Reading a nanobody interface with a STAS/SEC14 domain protein

The target is a STAS/SEC14 domain-containing protein from Thermodesulfobacteriota: MDNPRIEWIRKEGRRCLQFIFHGKFTETDARTAVEEWRQIIAAAPEEQIILIWNCLEMNDYDQQARTLWQNACKEMKNRIEVIWVITNSILIRMGASVISVFTSLKIKVVGSEKEIRI

The starting binder is a nanobody (VHH) of 125 residues: EVQLVESGGGLVQPGGSLRLSCAASGFTFGDSLTAWFRQAPGKEREGVSGIFPDIGSTYYADSVKGRFTISSDNAKNTVYLQMNSLRPEDTAVYYCARQIDEETDGYYVLSKMYWGKGTLVTVSS

Predicted structure:
């Protein structure tokens, strides 16, 4: 179904936008999710937002999906405070590193949700 | 001691070519991201190209796709950036950077890179 699932959550008194990925993140998934993400950002107050990319159940992505996601990050850069990536996968960490290089966003990679500090 | 040394910069006419080299000492490039960044006067530093040398995966900014090629020679512990069809807007100091292998929770990816000193590329008539 939706991949990622996008939802607001609270962590340590702050609202965070969580993206919950699973399985393989495809180009089709990315096109749909980017549009939903844009709408959520447009409807939110103009403050910067803490993002959480929960990738614990994610095991793969195609390169076009990563490219679309990277471009969305660049488009919305001024609305992003920091991105937390939760993964134990070398492949997912590599994708996050590429996105970091081409967006200059603050991206932190951790192995579990408990390691997030707000 | 970990060092990255860039070379190959210089003055070239529009349409010309240059090859930048990034030689590493004190570590091997391995399976971590190595990337070229550039910073033109008055502009923010930007990512240009990246490579994971062991698997050979390469990445490019849209502004340089088709003109620049990143590669590695693992035996020489060196990463290259071949720059063809150069334009005046490619003028910048080019930096080589390599992601640190250290597994440290919570560190920002870009704040944990080894950086070279840079090499100047000037594209001008």
């Amino acid at each position: 179904m939706d991949n990622p699932r996008i939802e607001w959550i609270r962590k340590e008194g702050r609202r965070c936008l969580q993206f919950i990925f699973h399985g393989k993140f495809t180009e089709t998934d990315a096109r749909t999710a980017v549009e939903e993400w844009r709408q959520i950002i447009a409807a939110a107050p103009e403050e910067q937002i803490i993002l959480i990319w929960n990738c614990l159940e994610m095991n793969d992505y195609d390169q076009q999906a990563r490219t679309l996601w990277q471009n969305a990050c660049k488009e919305m850069k001024n609305r992003i405070e920091v991105i937390w990536v939760i993964t134990n996968s070398i492949l997912i960490r590599m994708g996050a590193s590429v996105i970091s290089v081409f967006t200059s966003l603050k991206i932190k990679v951790v192995g579990s949700e408990k390691e997030i500090r707000i | 001691e970990v060092q990255l040394v860039e070379s190959g910069g210089g003055l070239v006419q529009p349409g010309g070519s240059l090859r930048l080299s990034c030689a590493a000492s004190g570590f091997t490039f391995g399976d971590s991201l190595t990337a070229w960044f550039r910073q033109a006067p008055g502009k923010e530093r930007e990512g240009v190209s990246g490579i994971f040398p062991d698997i050979g995966s390469t990445y490019y900014a849209d502004s340089v796709k088709g003109r620049f090629t990143i590669s590695s020679d693992n035996a020489k512990n060196t990463v290259y950036l071949q720059m063809n069809s150069l334009r005046p807007e490619d003028t910048a100091v080019y930096y080589c950077a390599r992601q640190i292998d250290e597994e440290t929770d919570g560190y920002y990816v870009l704040s944990k890179m080894y950086w070279g000193k840079g090499t100047l590329v000037t594209v001008s008539s």

All structures and outcomes here come from computational prediction and may not reflect real binding. Numbering is sequential along each chain and follows no antibody scheme.

The site has two parts. One is a helical face where the target exposes hydrophobic Met94, Val98, Val101 and Phe102. The binder covers it with Leu33 and Ala35 of CDR1, Phe52, Ile55, Tyr59 and Ala61 in and beside CDR2, and framework Phe37. Nearby, binder Gln99 hydrogen-bonds to target Ser97, and binder Glu103 forms a salt bridge with target Arg93. The other part is the target's loop and strand from Ser104 to Val110, where CDR3 makes side-chain and backbone contacts. Each variant is built on the best design so far, called the reference, and is compared with it.

We begin with Tyr108→Trp in CDR3, where the tyrosine rests against target Val82, Lys106 and Lys108. The variant is predicted to be affinity-neutral. Trp108 trades that packing for a backbone hydrogen bond with target Val109, which suggests that the loop has more than one workable arrangement. The starting design remains the reference.

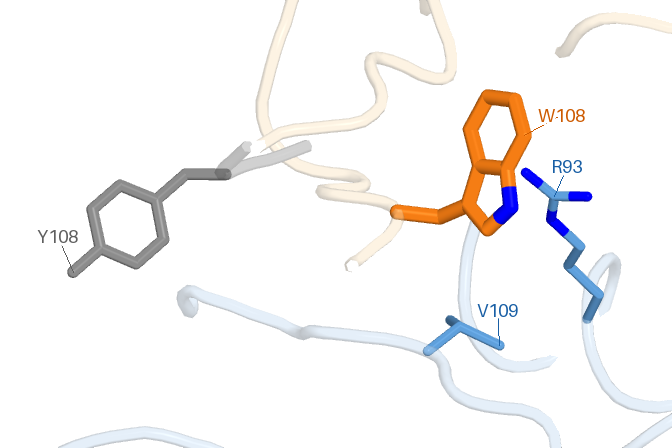
Tyr108→Trp near target Arg93 and Val109, with the earlier binder laid onto the new pose, the old side chain gray, the new one orange and target residues blue. These views use one predicted model apiece and draw its polar contacts as dashes; the text goes by what most predictions agree on, which may be fewer bonds.

Asp31→Asn changes a CDR1 residue that has no consistent contact with the target. In the prediction, this edit seems to help binding. Asn31 only brushes target Ile90 and Met94. Removing a charge beside hydrophobic side chains may make it easier to shed water, although such light contacts explain little. This variant becomes the reference.

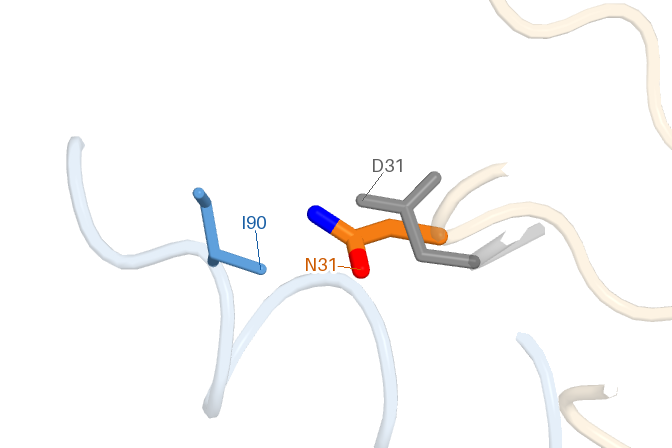
Asp31→Asn beside target Ile90.

Leu33→Phe + Phe52→Ile alters two residues over the helix: Leu33 lies against target Ser97 and Val101, and Phe52 against Met94 and Val98. The modelled variant associates far less readily than the reference and is dropped. Phe33 adds target Val98 to its contacts, but Ile52 keeps only Met94, and binder Ala35 loses target Val101. A ring at 33 may crowd its neighbors, or isoleucine may cover too little at 52; the pair cannot tell us which.

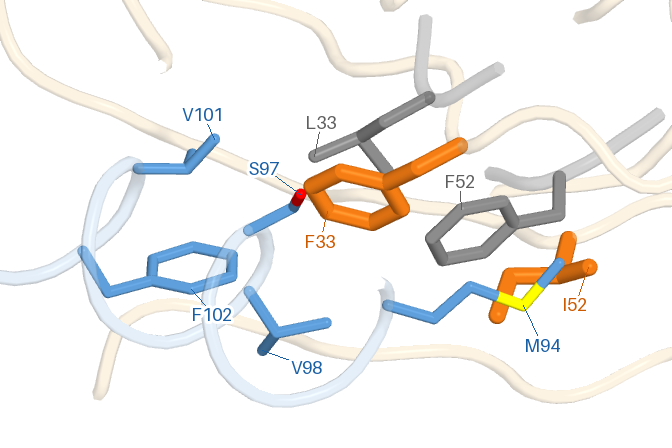
Leu33→Phe + Phe52→Ile with target Met94, Ser97, Val98, Val101 and Phe102.

Phe52→Trp + Tyr59→Gln changes the same phenylalanine and the tyrosine that contacts target Arg66, Val98 and Phe102. This binder is predicted to be much looser than the reference. No reliable pose emerges, so there are no new contacts to read. Extra bulk at 52 and a missing ring at 59 are both plausible causes.

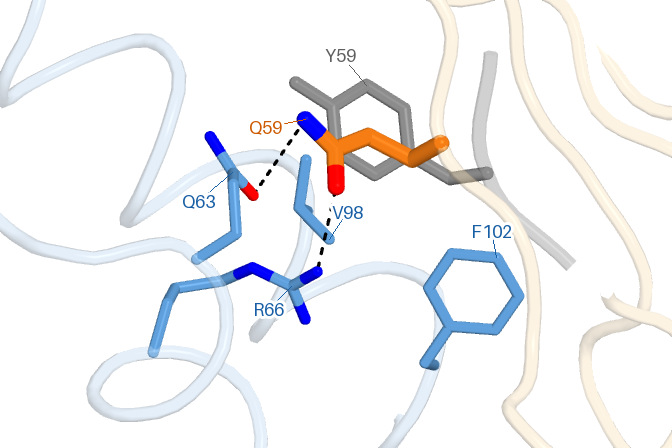
Tyr59→Gln with target Gln63, Arg66, Val98 and Phe102.

Tyr59→Val changes that tyrosine alone. The edit is computed to be affinity-reducing. Val59 still meets target Val98 and Phe102 but no longer reaches Arg66, while binder Ala35 and Ala61 lose target Val101 and Phe102, respectively. New contacts elsewhere, including a salt bridge from binder Asp101 to target Arg93, do not compensate. Valine is probably too short to span this patch.

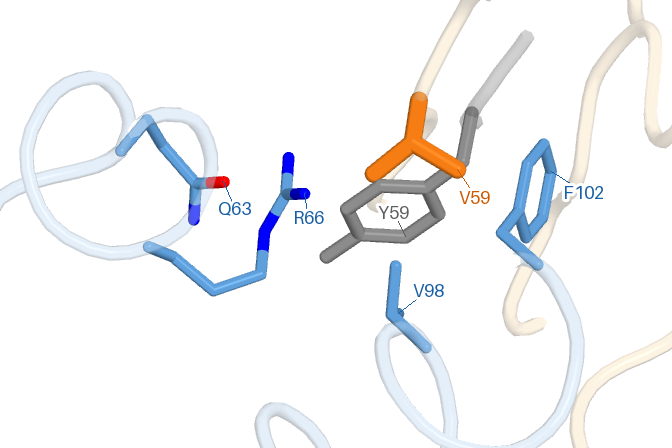
Tyr59→Val with target Gln63, Arg66, Val98 and Phe102.

Tyr59→Leu puts a longer aliphatic side chain at the same spot. It seems to hurt predicted binding badly. Leu59 holds only target Val98, and the same two alanine contacts disappear, although binder Tyr107 and Met113 pick up target Lys108 and Val101. Hydrophobic character alone appears insufficient here, and the flat shape of tyrosine may help seat the surrounding residues. The reference keeps Tyr59.

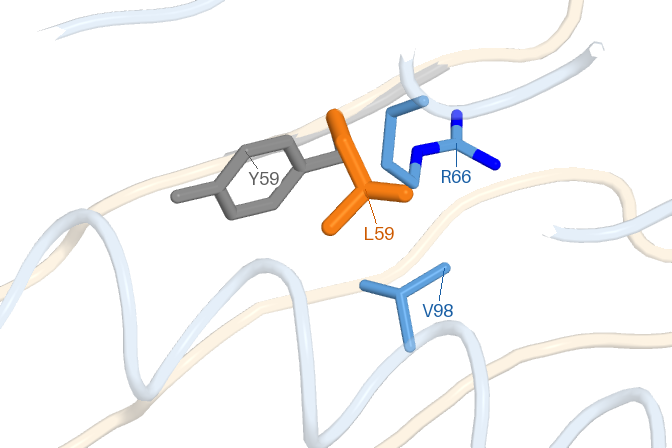
Tyr59→Leu with target Arg66 and Val98, the earlier binder overlaid on the new pose.

Phe52→Trp + Tyr59→Trp enlarges both CDR2 rings that meet at target Val98. The variant is expected to associate far less readily than the reference. It cannot be placed on the target with confidence, so contacts offer no explanation, though the larger rings may simply not fit.

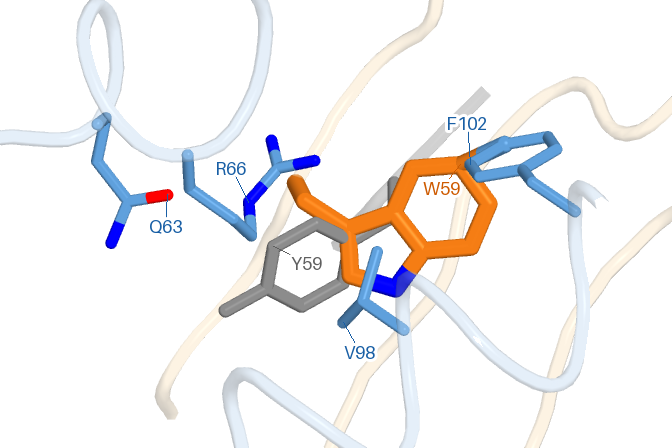
Tyr59→Trp with target Gln63, Arg66, Val98 and Phe102.

Leu110→Val shortens a CDR3 residue that, in the reference, leans on target Ser104. Predicted binding is on par with the reference, which stays in place. Val110 contacts target Ser97 and Ile107 and forms a backbone hydrogen bond with the latter. Binder Tyr107 gains target Lys108, and binder Tyr108 hydrogen-bonds to target Arg93. Again CDR3 seems to rearrange without net benefit.

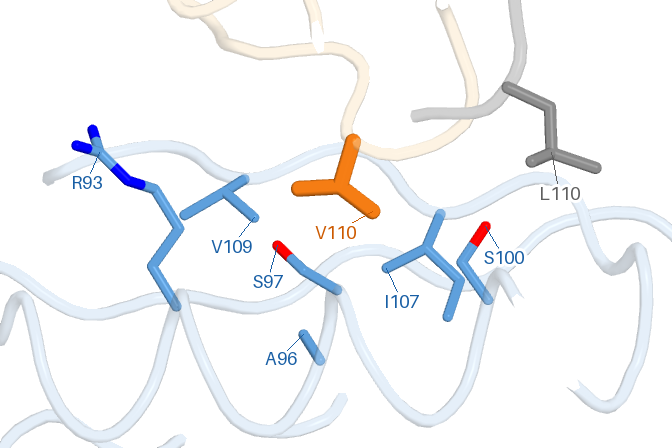
Leu110→Val with target Arg93, Ser97, Ser100 and Ile107, the earlier binder overlaid on the new pose.

Tyr59→Trp + Tyr108→Phe replaces one tyrosine lying on target Arg66, Val98 and Phe102 and another on target Lys106 and Lys108. The pair is predicted to be strongly affinity-reducing. Trp59 keeps the tyrosine's partners, while Phe108 moves to target Arg93 and bonds through its backbone to target Val109. Binder Ala35 and Ala61 lose their contacts, as with the single edits at 59. That hints at poorer seating on the helix, but neither edit is isolated.

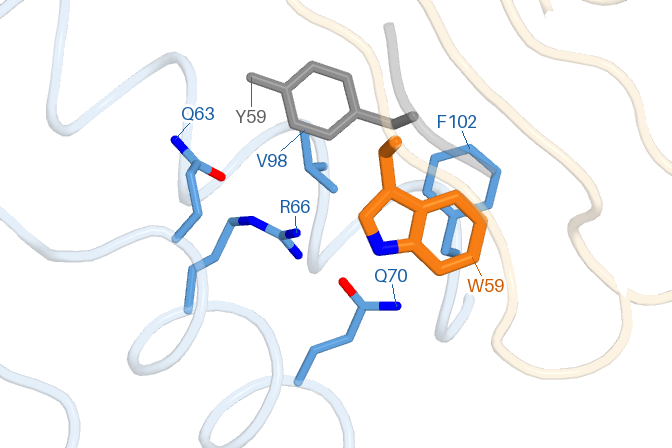
Tyr59→Trp with target Gln63, Arg66, Gln70, Val98 and Phe102.

Gln99→Leu + Tyr107→Asp changes the hydrogen-bond partner of target Ser97 and a tyrosine that grazes target Ile107, Lys108 and Val109. Together they seem to hurt modelled binding greatly. Leu99 still touches Ser97, but its side chain cannot hydrogen-bond. Salt bridges appear from binder Asp107 to target Arg117 and from binder Asp101 to target Arg93. Losing the serine's polar partner may outweigh them, though the aspartate could share the blame.

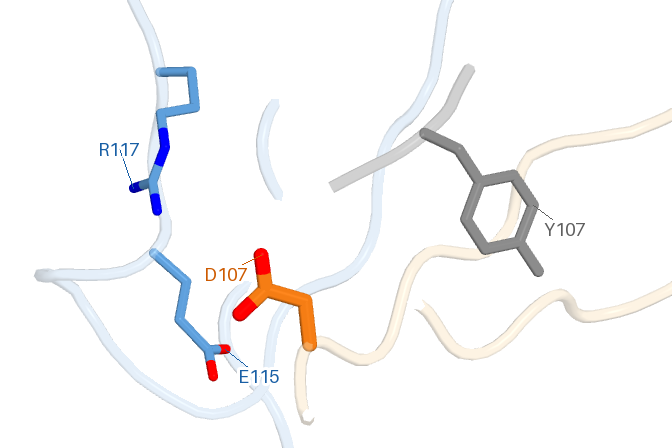
Tyr107→Asp with target Glu115 and Arg117, the earlier binder overlaid on the new pose.

Tyr107→Glu + Ser111→Gly changes the same lightly engaged tyrosine and a serine with no lasting target contact. The variant is predicted to associate more readily than the reference. Glu107 skims target Trp84, Lys108, Val109 and Val110, Gly111 just reaches target Ser100, and binder Asp101 pairs with target Arg93. Glutamate may suit the positive charges nearby, or glycine may let the loop bend more easily. Both edits pass into the new reference.

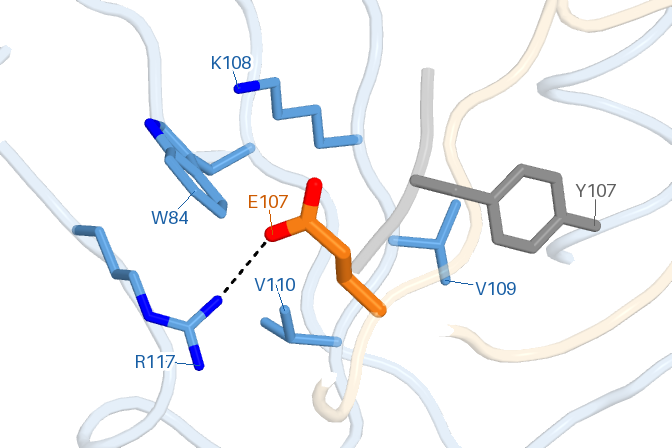
Tyr107→Glu with target Trp84, Lys108, Val109, Val110 and Arg117, the earlier binder overlaid on the new pose.

Ala35→Met + Leu110→Lys changes the alanine against target Val101 and a leucine that now contacts target Ala96, Ile107 and Val109, with a backbone hydrogen bond to Ile107. The computed complex is likely much looser than the reference, and its pose is uncertain. Methionine may overfill a small space, and lysine would bring a charge into hydrophobic surroundings.

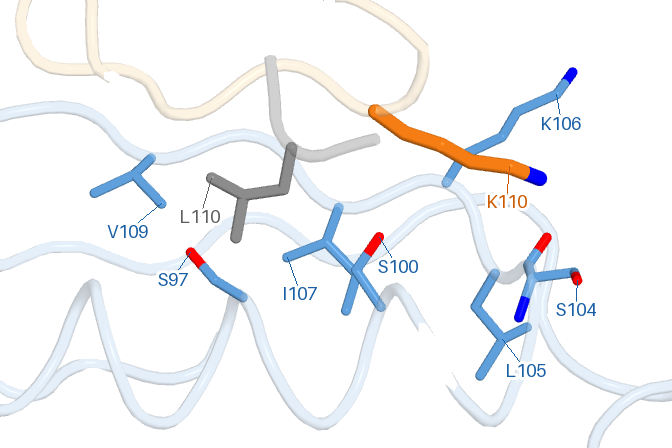
Leu110→Lys with target Ser97, Ser100, Ile107 and Val109, the variant overlaid on the earlier pose.

Tyr108→Val + Leu110→Phe alters that leucine and a tyrosine now resting on target Arg93 and Val109, backbone-bonded to the latter. The prediction classes the pair as strongly affinity-reducing. Val108 merely grazes target Val109, and Phe110 grazes target Ile107 and Val109. Both backbone bonds are gone, which suggests that CDR3 has lost its hold on the strand, even as binder Ile55 regains target Met94.

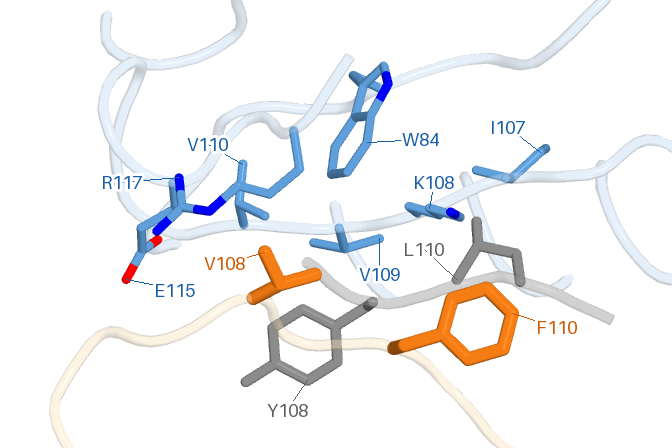
Tyr108→Val + Leu110→Phe with target Trp84 and Ile107 through Val110, the earlier binder overlaid on the new pose.

Gly106→Arg + Tyr108→Phe changes the same tyrosine and a glycine in faint contact with target Val109, Val110, Gly111 and Glu115. These edits seem to hurt predicted binding severely. Arg106 makes only glancing contacts. Phe108 keeps target Arg93 and the backbone bond but loses its packing against target Val109, and the binder's Asp101 salt bridge disappears. The loop may need glycine's flexibility, although the missing hydroxyl could also matter.

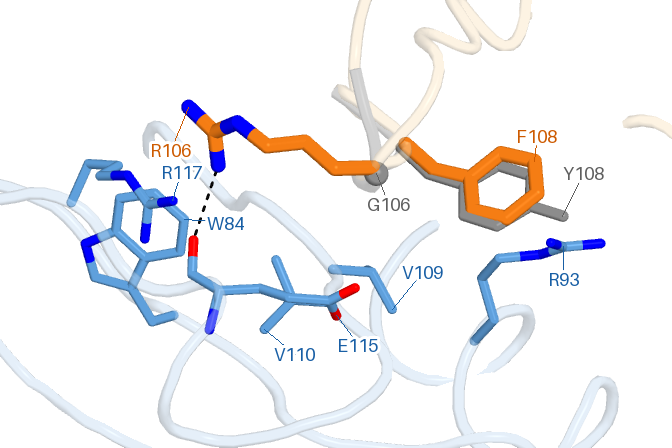
Gly106→Arg + Tyr108→Phe with target Trp84, Arg93, Val109, Val110, Glu115 and Arg117.

Lys112→Phe replaces a CDR3 residue that makes no regular contact with the target. The modelled variant associates far less readily than the reference. Phe112 makes no regular contact either, so the interface does not explain the result. An effect on the loop's own shape is possible.

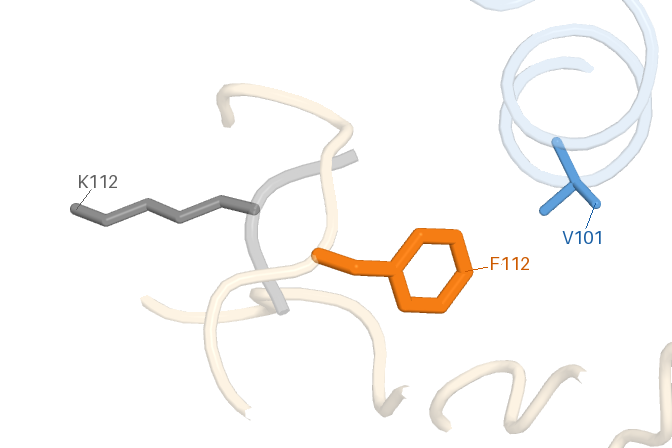
Lys112→Phe with target Val101.

Gly50→Ala + Tyr108→Asp changes a CDR2 glycine that just reaches target Phe102 and the tyrosine on target Arg93 and Val109. This binder is predicted to be tighter and becomes the reference. The pose shifts. Ala50 sits against target Phe102, while Asp108 contacts target Lys106 and hydrogen-bonds to the backbone of target Ile107. Binder Gly106 now makes the backbone bond with target Val109, and the binder's own Val109 settles on target Ser97 and Ser100. In exchange, binder Leu33, Asp101 and Leu110 lose target Val101, Arg93 and Ala96, respectively. The added methyl may fill a gap while CDR3 finds a better alignment along the strand, but the contributions cannot be separated.

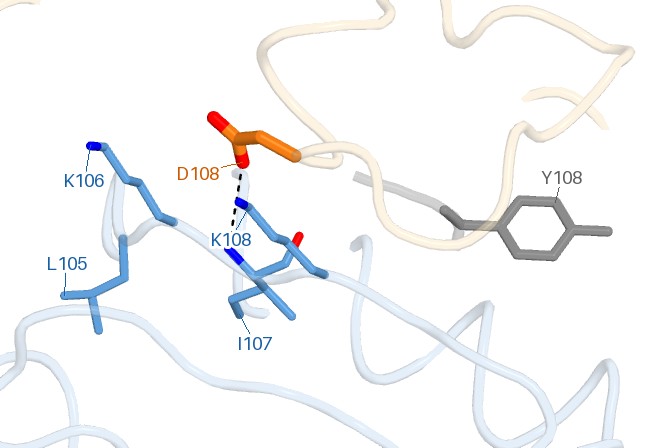
Tyr108→Asp with target Leu105, Lys106, Ile107 and Lys108, the earlier binder overlaid on the new pose.

Ala50→Phe + Glu103→Thr changes that alanine on target Phe102 and the glutamate paired with target Arg93. The variant is computed to be strongly affinity-reducing. Phe50 reaches target Val98, Val101 and Phe102, but binder Leu33, Ala35 and Phe52 lose target Ser97, Val101 and Val98, respectively. Thr103 scarcely meets Arg93. The ring probably displaces its neighbors, and the lost salt bridge may add to the cost, despite some new packing elsewhere.

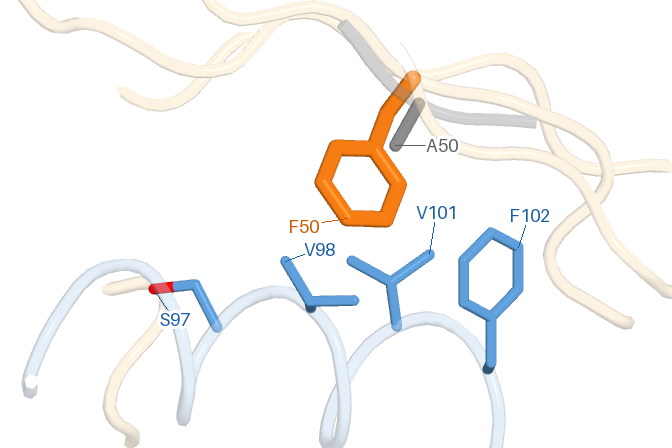
Ala50→Phe with target Ser97, Val98, Val101 and Phe102.

Leu110→Phe, on its own, replaces a leucine now nestled among target Ser100, Val101 and Ser104. In the prediction it seems to hurt binding. Phe110 retains only Ser100, and binder Asp108 loses its hydrogen bond to target Ile107. The rigid ring likely fits this corner less well than leucine, and the reference stands.

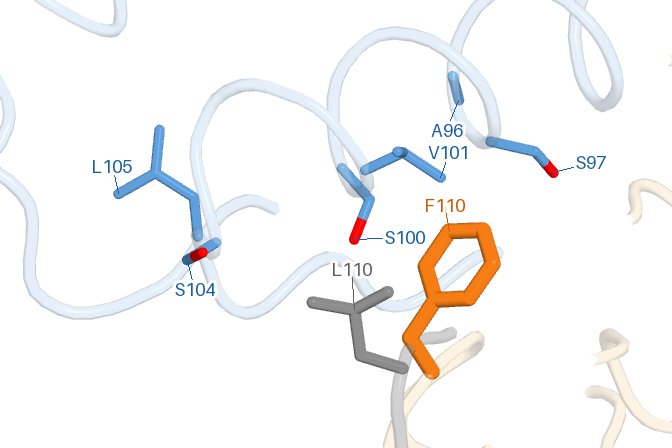
Leu110→Phe with target Ala96, Ser97, Ser100, Val101, Ser104 and Leu105.

The best design overall carries Asp31→Asn + Gly50→Ala + Tyr107→Glu + Tyr108→Asp + Ser111→Gly. Its sequence is: EVQLVESGGGLVQPGGSLRLSCAASGFTFGNSLTAWFRQAPGKEREGVSAIFPDIGSTYYADSVKGRFTISSDNAKNTVYLQMNSLRPEDTAVYYCARQIDEETDGEDVLGKMYWGKGTLVTVSS

It is predicted to bind far better than the starting design, with a confidently modelled interface. That interface also includes a salt bridge from framework Glu44 to target Lys77, and a possible repulsion between binder Asp105 and target Glu115.

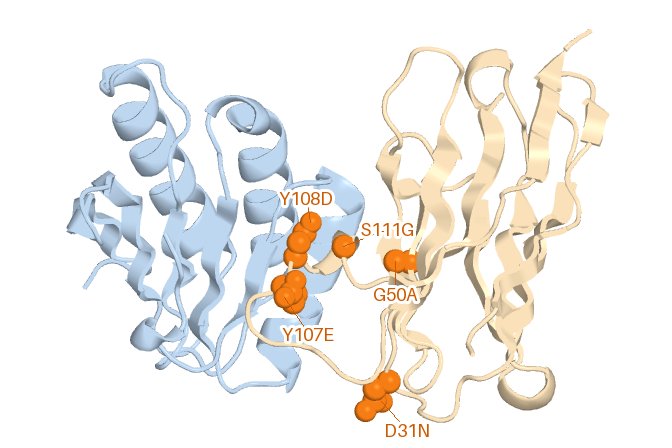
The whole final complex, with the target pale blue, the binder pale orange and side chains that differ from the start as orange spheres.

Over the target's helix, the predictions favor a closely fitted hydrophobic surface. Binder Tyr59, spanning target Arg66, Val98 and Phe102, has the clearest support, with binder Phe52 covering target Met94 and Val98. Small alanines at binder positions 35, 50 and 61, together with Phe37, accommodate target Val101 and Phe102. The favored designs also keep a hydrogen-bonding Gln99 for target Ser97, an acidic Glu103 for target Arg93, and a neutral Asn31.

Along the target's strand, the predictions favor backbone hydrogen bonds, made in the best design by binder Gly106 and Val109, with an aliphatic residue at binder position 110. Position 108 accepts quite different side chains, while Glu107 with Gly111, and Asp108 with Ala50, are supported only as pairs. The predictions argue against replacing Tyr59 or placing phenylalanine at 110 or 112. Less directly, they disfavor extra bulk at 33, 35 or 52, a ring at 50, and positive charge at 106 or 110.